Nanobody variants against a Streptomyces helix-turn-helix regulator

The target was a helix-turn-helix transcriptional regulator from Streptomyces, possibly a single domain of it. Its site consisted mostly of loops, including both ends of the chain, with a few helical residues.

Target sequence: MSPSLLSQRDAAAVCGVSRSTIRRRRDAGRFPNAVQDGVLGWLIPEDDLRAAGLQLSRSAVPAGRIEAD

Starting nanobody: QVQLQESGGGLVQAGGSLRLSCAASGRTSNIFAMGWFRQAPGKEREFVAAILWSYGSTYDADSVKGRFAISRDNAKNTVYLQMNSLKPEDTAVYYCAAADISRITGNSDGFGYWGQGTQVTVSS

In silico complex, binder last:
Amino acid sequence: MSPSLLSQRDAAAVCGVSRSTIRRRRDAGRFPNAVQDGVLGWLIPEDDLRAAGLQLSRSAVPAGRIEAD
Amino acid sequence: QVQLQESGGGLVQAGGSLRLSCAASGRTSNIFAMGWFRQAPGKEREFVAAILWSYGSTYDADSVKGRFAISRDNAKNTVYLQMNSLKPEDTAVYYCAAADISRITGNSDGFGYWGQGTQVTVSS
Repeated sequence: MSPSLLSQRDAAAVCGVSRSTIRRRRDAGRFPNAVQDGVLGWLIPEDDLRAAGLQLSRSAVPAGRIEAD
Repeated sequence: QVQLQESGGGLVQAGGSLRLSCAASGRTSNIFAMGWFRQAPGKEREFVAAILWSYGSTYDADSVKGRFAISRDNAKNTVYLQMNSLKPEDTAVYYCAAADISRITGNSDGFGYWGQGTQVTVSS
């Protein structure tokens, strides 16, 4: 029920790619349901990452602070 | 539809600490983040800190970085703001807020649910 939205940093970590890679793919339209929050920056649905062919590993995401995008 | 209940504010000496709490209830299914904002007299409300629900990642404003820490209780829809090394400049009404994904349109933000505010006063 609750949306599974990831920051670009978390998306990069979960997918094992750089934050630049996530940003470039978002700019190219690969994450059609990504939203830009005025306070929190870009947020990407987990399902969009999978639909774009990225492999996700929840165990790879360390808890941590994220700077606003 | 979502109610936010704040607690923990008060008067504290500079250098001291406070911990704010906020509990969310109601229809929380579209809530993707909770956070804290503050407003000092005569100033605009400003962002302080937020936490994402999915992976628990946190954000904080530069003015509080290293001094404040947001956290949550996963079993309860509750967030906490630990405020350390408090300064007189931190004096403000602190508002809990919850972000709903259905409220993000264009460049607006999803923070649409707000608590009543709790006063934090830091004296020298």

All structures and outcomes here came from structure prediction rather than measurement, so real binding may differ. Each variant was built on and compared with the baseline, the best nanobody up to that point. Numbering is sequential along each chain and follows no antibody scheme.

The first variant changed alanine 50 to proline in CDR2 and was predicted to bind more weakly. Ala50 had only grazed target Leu40, and Pro50 gave no reliable pose. Proline may have distorted the backbone leading into the loop.

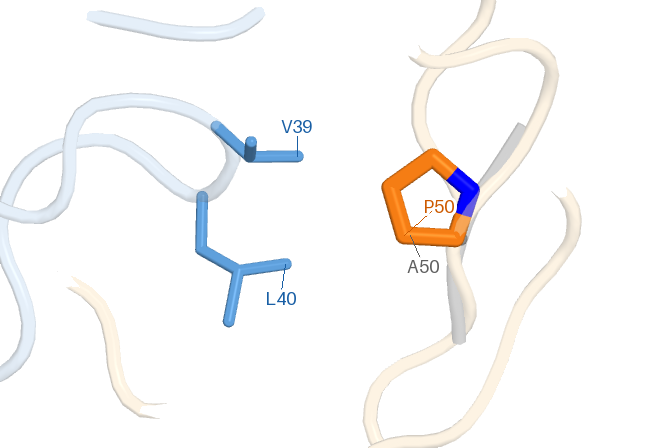
Alanine 50 to proline near target Val39 and Leu40, with the old side chain gray, the new one orange and target residues blue. In every panel, a dashed line is a polar contact in that particular model; the discussion ignores those that don't recur across predictions.

With serine 57 to proline in CDR2 and isoleucine 104 to asparagine in CDR3, computed binding went down sharply. Ser57 had hydrogen-bonded to target Asp10, and Ile104 had rested against target Val35 and Asp37. The new complex could not be placed confidently, and either replacement could have been responsible.

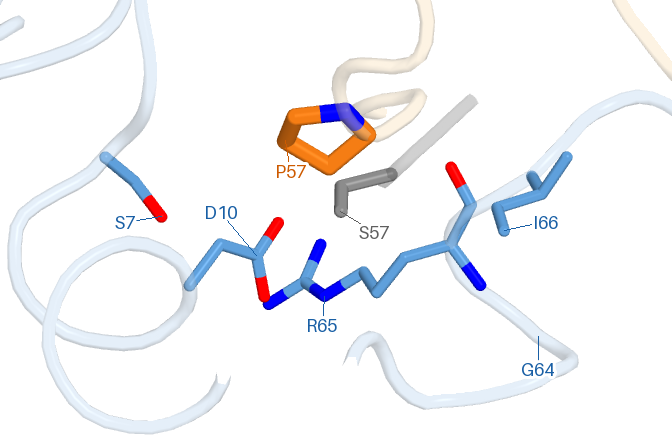
Serine 57 to proline near target Ser7, Asp10 and Gly64.

Changing tyrosine 55 to methionine in CDR2 raised computed binding. Met55 kept the contacts with target Leu6, Val14 and Val61 and added Asp10, while giving up Arg58 and a hydrogen bond to Glu46. A flexible nonpolar chain may have fitted this hydrophobic patch better than a rigid ring. Nearby, binder Ser54 and Ser57 gained hydrogen bonds to target Arg58 and Gly64, respectively. This became the baseline.

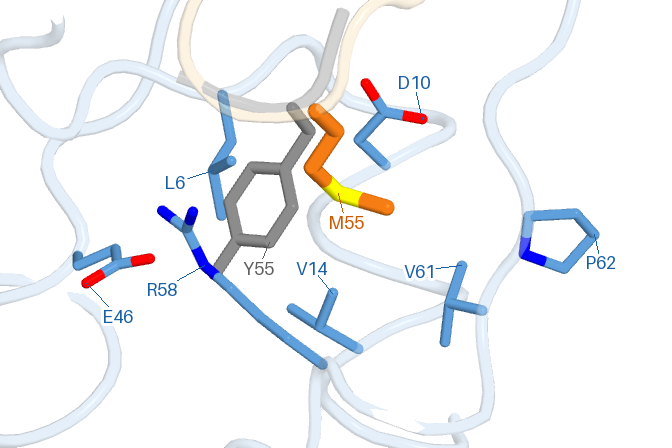
Tyrosine 55 to methionine among target Leu6, Val14, Glu46 and Val61.

The next variant combined isoleucine 31 to alanine in CDR1 with isoleucine 101 to leucine in CDR3, and computed binding went down. Ala31 lost contact with target Met1 and a backbone hydrogen bond to Ser2. Leu101 still met target Pro3 but traded Leu5 for Val35. Together these changes suggested a looser hold on the target's N-terminus.

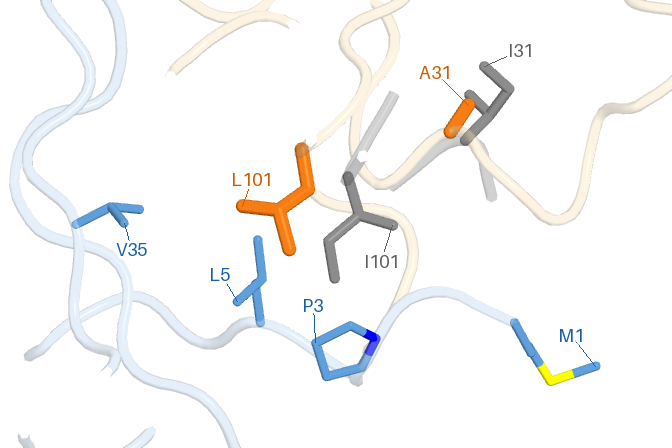
Isoleucine 31 to alanine and isoleucine 101 to leucine, with target Met1, Pro3, Leu5 and Val35.

A variant carrying phenylalanine 32 to tyrosine in CDR1 and serine 54 to tyrosine in CDR2 was predicted to bind more tightly. Tyr32 stayed against target Pro3, Leu5 and Leu43, left Leu40 and added a hydrogen bond to Asp37. Ser54 had hydrogen-bonded to target Leu5 and Arg58, whereas Tyr54 lay against Ser4, Leu6, Glu46 and Arg58 and hydrogen-bonded to Glu46. Each tyrosine offered a ring for packing and a hydroxyl suited to an acidic partner, so either could have helped. Both were carried forward.

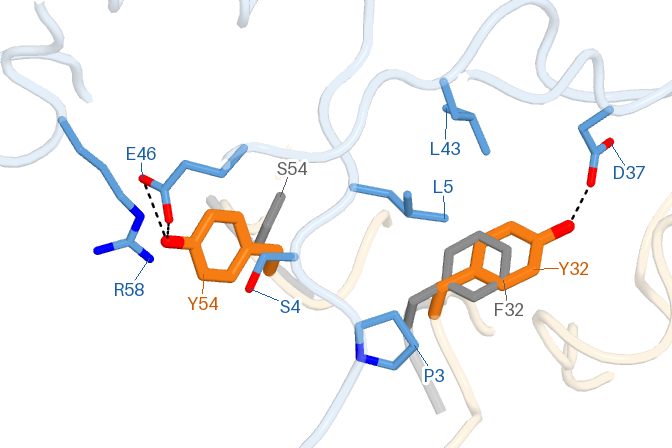
Phenylalanine 32 to tyrosine and serine 54 to tyrosine, with target Pro3, Asp37, Glu46 and Arg58.

Changing asparagine 30 to tyrosine in CDR1 left computed binding about the same. Both side chains merely brushed target Pro3, so the ring found little to cover. Asn30 stayed.

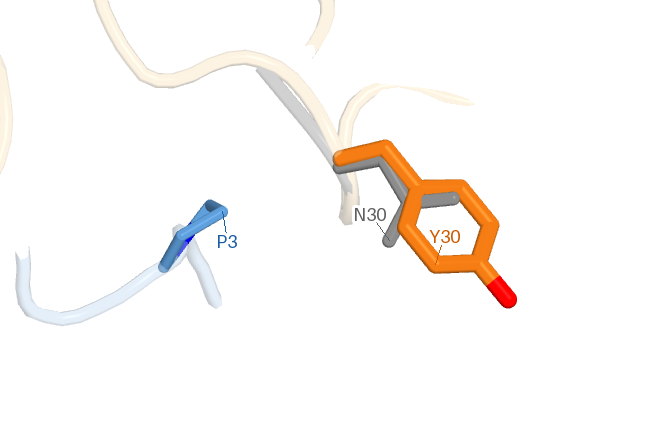
Asparagine 30 to tyrosine beside target Pro3.

After tyrosine 59 to arginine in CDR2 and phenylalanine 111 to tryptophan in CDR3, computed binding went up. Arg59 moved its packing and hydrogen bond from target Leu40 to Val39, again bonding to the backbone, while keeping Ile66 and reaching Ala68. Trp111 kept target Val39, left Leu40 and hydrogen-bonded to Asp37. Arginine's reach and the indole NH, a donor that phenylalanine lacks, were both plausible contributors. The pair entered the baseline.

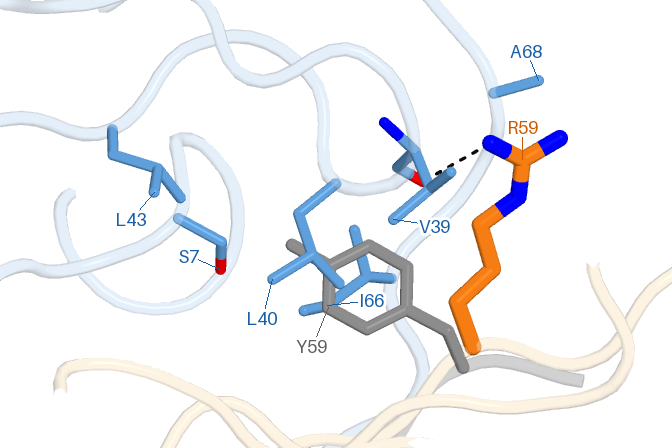
Tyrosine 59 to arginine among target Val39, Leu40, Ile66 and Ala68.

The single replacement of serine 57 to asparagine gave a variant predicted to bind far more weakly. Ser57 had hydrogen-bonded to target Asp10 and the Gly64 backbone while sitting against Ile66. Asn57 yielded no dependable pose. Since asparagine is also polar, serine's small size and hydroxyl placement probably mattered.

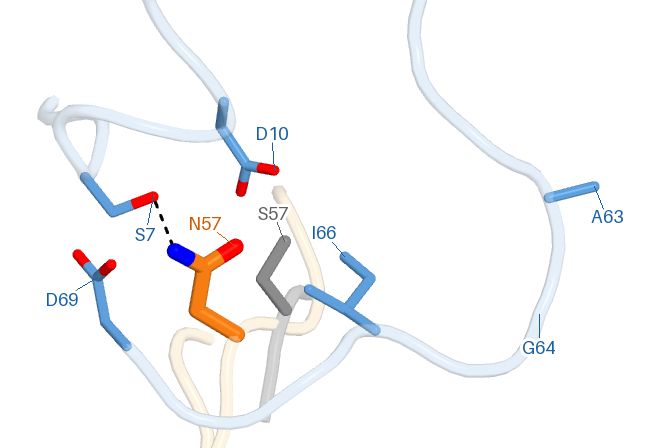
Serine 57 to asparagine near target Asp10, Gly64 and Ile66.

Asparagine 30 to serine with isoleucine 31 to threonine made little difference to computed binding. Position 30 still skimmed target Pro3, and position 31 went from glancing contacts with Ser2 and Pro3 to resting on target Met1. Neither replacement was kept.

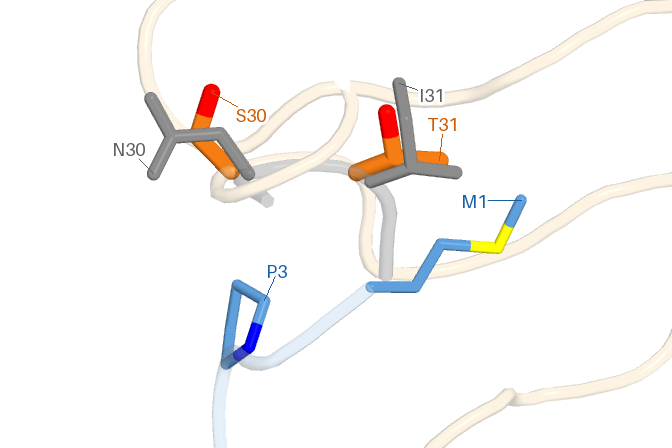
Asparagine 30 to serine and isoleucine 31 to threonine, with target Met1 and Pro3.

When isoleucine 31 to threonine was paired with isoleucine 101 to valine, computed binding held roughly steady. This time Thr31 only grazed target Ser2 and Pro3. The shorter Val101 kept target Pro3 but lost Leu5, apparently a dispensable contact. The baseline stood.

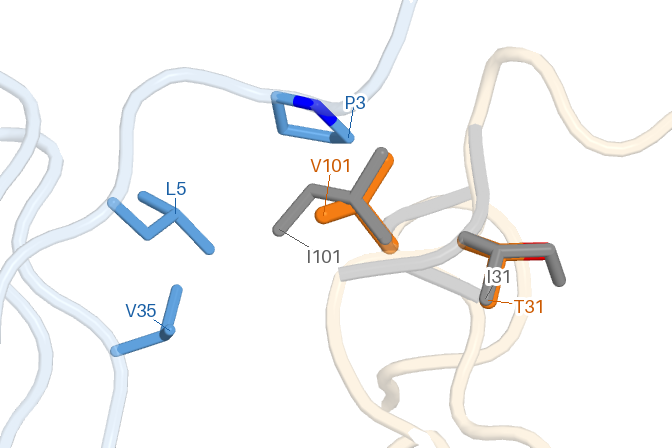
Isoleucine 31 to threonine and isoleucine 101 to valine, with target Pro3, Leu5 and Val35.

Tyrosine 32 to isoleucine, together with leucine 52 to methionine in CDR2, lowered computed binding greatly. Ile32 retained only target Leu5, losing Pro3, Leu43 and the Asp37 hydrogen bond. Leu52 had touched target Leu6, Ser7, Leu40, Leu43 and Ile66, but Met52 met only Leu40, and the nanobody shifted. Hydrophobic character without the original shapes seemed insufficient.

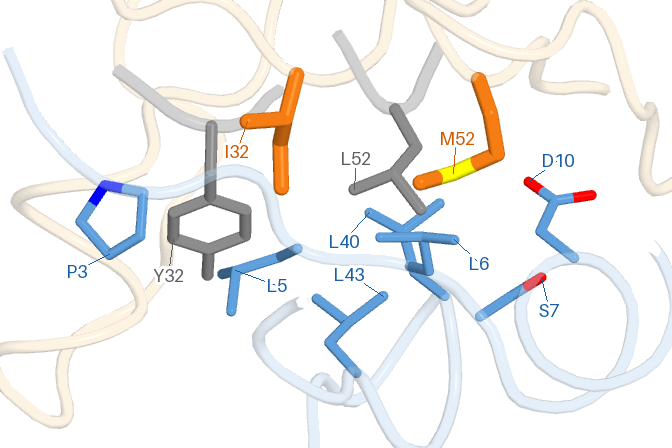
Tyrosine 32 to isoleucine and leucine 52 to methionine, with target Pro3, Leu5, Leu40 and Leu43.

The variant with tyrosine 54 to lysine and tryptophan 111 to glycine was predicted to bind much more weakly. Lys54 kept only target Ser4 and, despite its positive charge, did not pair with Glu46. The tyrosine's hydrogen bonds to target Glu46 and Arg58 were gone. Gly111, lacking a side chain, gave up target Asp37 and Val39. Either loss could explain the drop.

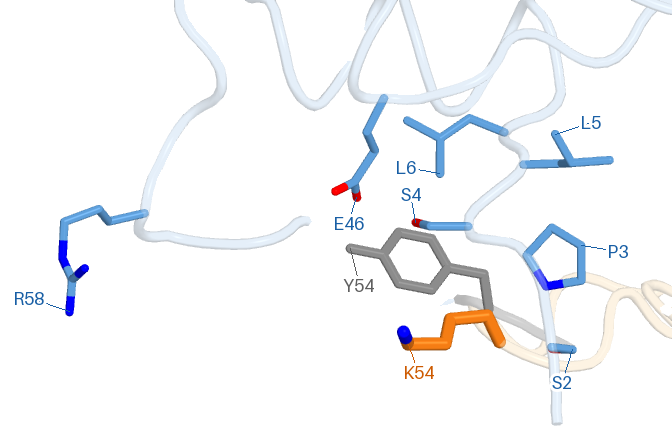
Tyrosine 54 to lysine near target Ser4, Glu46 and Arg58.

Combining asparagine 30 to serine with isoleucine 101 to valine left computed binding essentially unchanged. Ser30 lightly touched target Met1 and Pro3, and Val101 again held Pro3 without Leu5. Both positions appeared tolerant, and the baseline was retained.

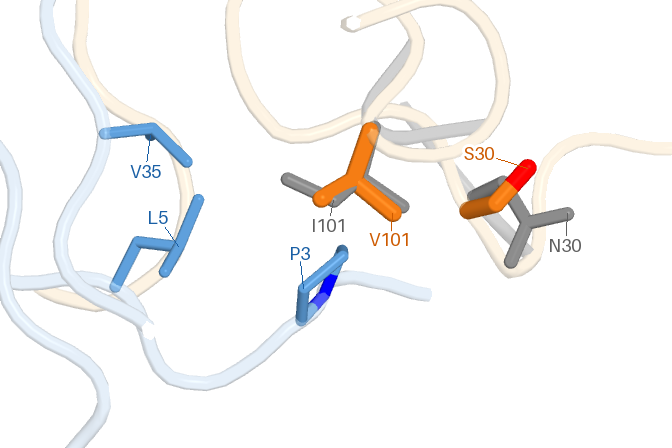
Asparagine 30 to serine and isoleucine 101 to valine, with target Pro3, Leu5 and Val35.

With leucine 52 to phenylalanine and serine 57 to tyrosine, computed binding fell steeply. Phe52 kept only target Leu40 and Leu43. Tyr57 lay against target Leu6, Asp10 and Pro62 without serine's hydrogen bonds. The nanobody moved, possibly pushed by the added bulk, and its Tyr54 lost the hydrogen bonds to target Glu46 and Arg58.

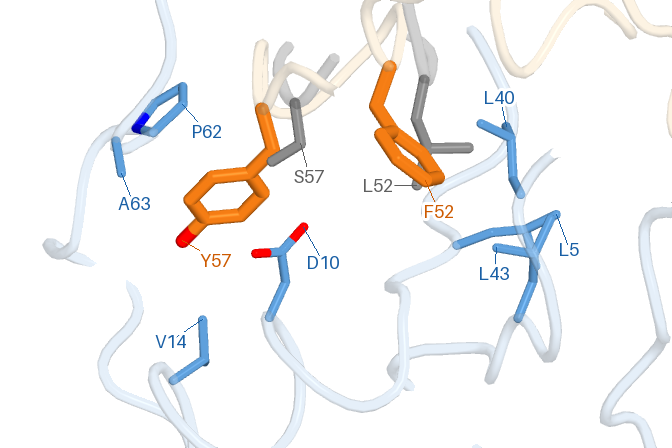
Leucine 52 to phenylalanine and serine 57 to tyrosine, with target Asp10, Leu40, Leu43 and Pro62.

Tyrosine 54 to serine and arginine 59 to tyrosine restored two starting residues, and computed binding went down. Ser54 touched target Ser4 and hydrogen-bonded to the Leu5 backbone but did not reach Glu46 or Arg58. Tyr59 met target Leu40 in place of Val39, Ile66 and Ala68. The pose changed, and CDR2 seemed to lose part of its hold on the target's C-terminal stretch.

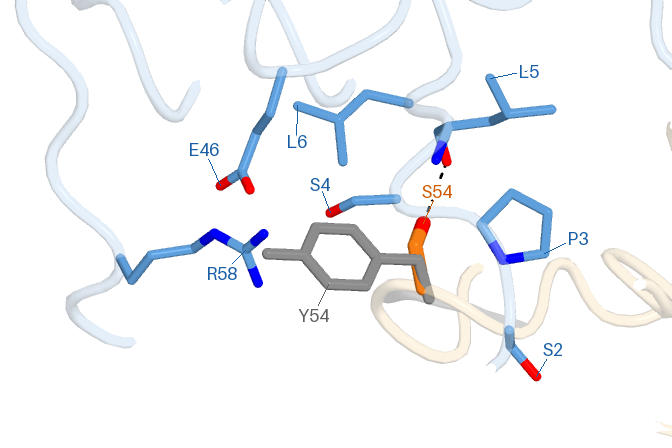
Tyrosine 54 to serine near target Ser4, Leu5, Glu46 and Arg58.

Methionine 55 to glutamine with serine 57 to alanine was predicted to bind far more weakly. No trustworthy pose emerged to show why. Glutamine would bring a polar amide to target Leu6, Val14 and Val61, and alanine lacks a hydroxyl for target Asp10.

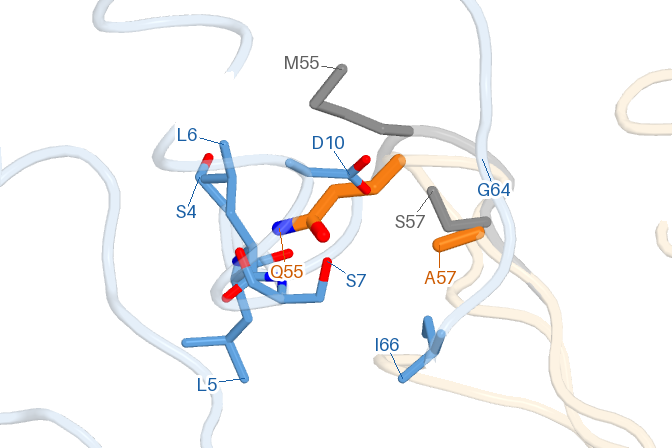
Methionine 55 to glutamine and serine 57 to alanine, overlaid on the baseline pose near target Leu6, Asp10 and Gly64.

For tyrosine 54 to phenylalanine with serine 57 to leucine, computed binding went down by a wide margin. The pose was too uncertain to assign contacts. Both replacements removed hydroxyls, presumably costing hydrogen bonds to target Glu46 and Asp10, and leucine added bulk.

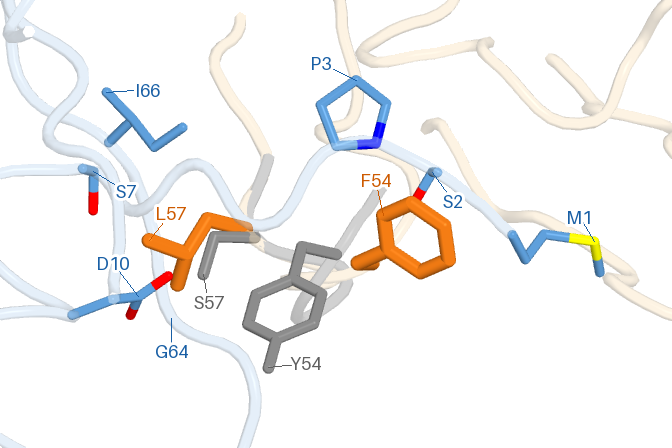
Tyrosine 54 to phenylalanine and serine 57 to leucine, overlaid on the baseline pose near target Ser7, Asp10 and Gly64.

The best design overall carried Tyr32, Tyr54, Met55, Arg59 and Trp111. It was predicted to bind far more tightly than the starting nanobody, with a confidently modelled interface.

Final nanobody: QVQLQESGGGLVQAGGSLRLSCAASGRTSNIYAMGWFRQAPGKEREFVAAILWYMGSTRDADSVKGRFAISRDNAKNTVYLQMNSLKPEDTAVYYCAAADISRITGNSDGWGYWGQGTQVTVSS

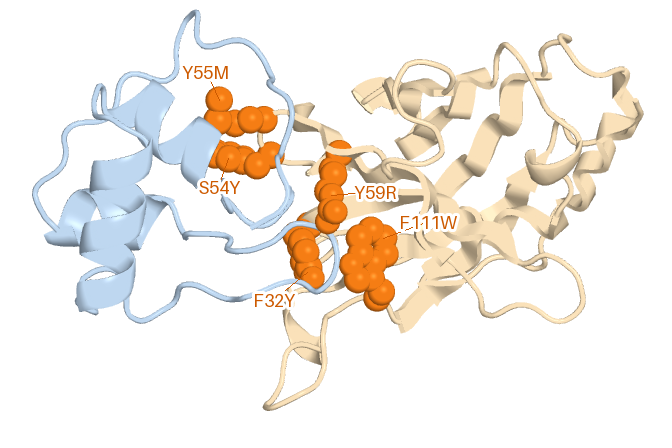
The final complex, with the target pale blue, the binder pale orange and side chains that differ from the start as orange spheres.

The predictions favored an interface centered on the binder's CDR2. They preferred leucine at 52 among target Leu6, Leu40, Leu43 and Ile66, tyrosine at 54 for Glu46 and Arg58, and flexible, nonpolar methionine at 55 for Leu6, Val14 and Val61. Position 57 called for a small hydroxyl side chain between target Asp10 and Gly64, and 59 for a long donor reaching the Val39 backbone. Outside CDR2, aromatic donors at binder positions 32 and 111 shared target Asp37. In the untested framework, Phe37 and Phe47 covered target Val39, and Asp60 formed a salt bridge with target Arg65. Of the retained replacements, only Met55 was tested alone.

Binder position 30 tolerated substitution without benefit, as did threonine at 31 and valine at 101. The predictions disfavored proline at 50 and the paired changes that reshaped 52 or removed the rings at 32, 54 or 111. Most consistently, they favored keeping Ser57, since every variant that replaced it was predicted to bind far more weakly.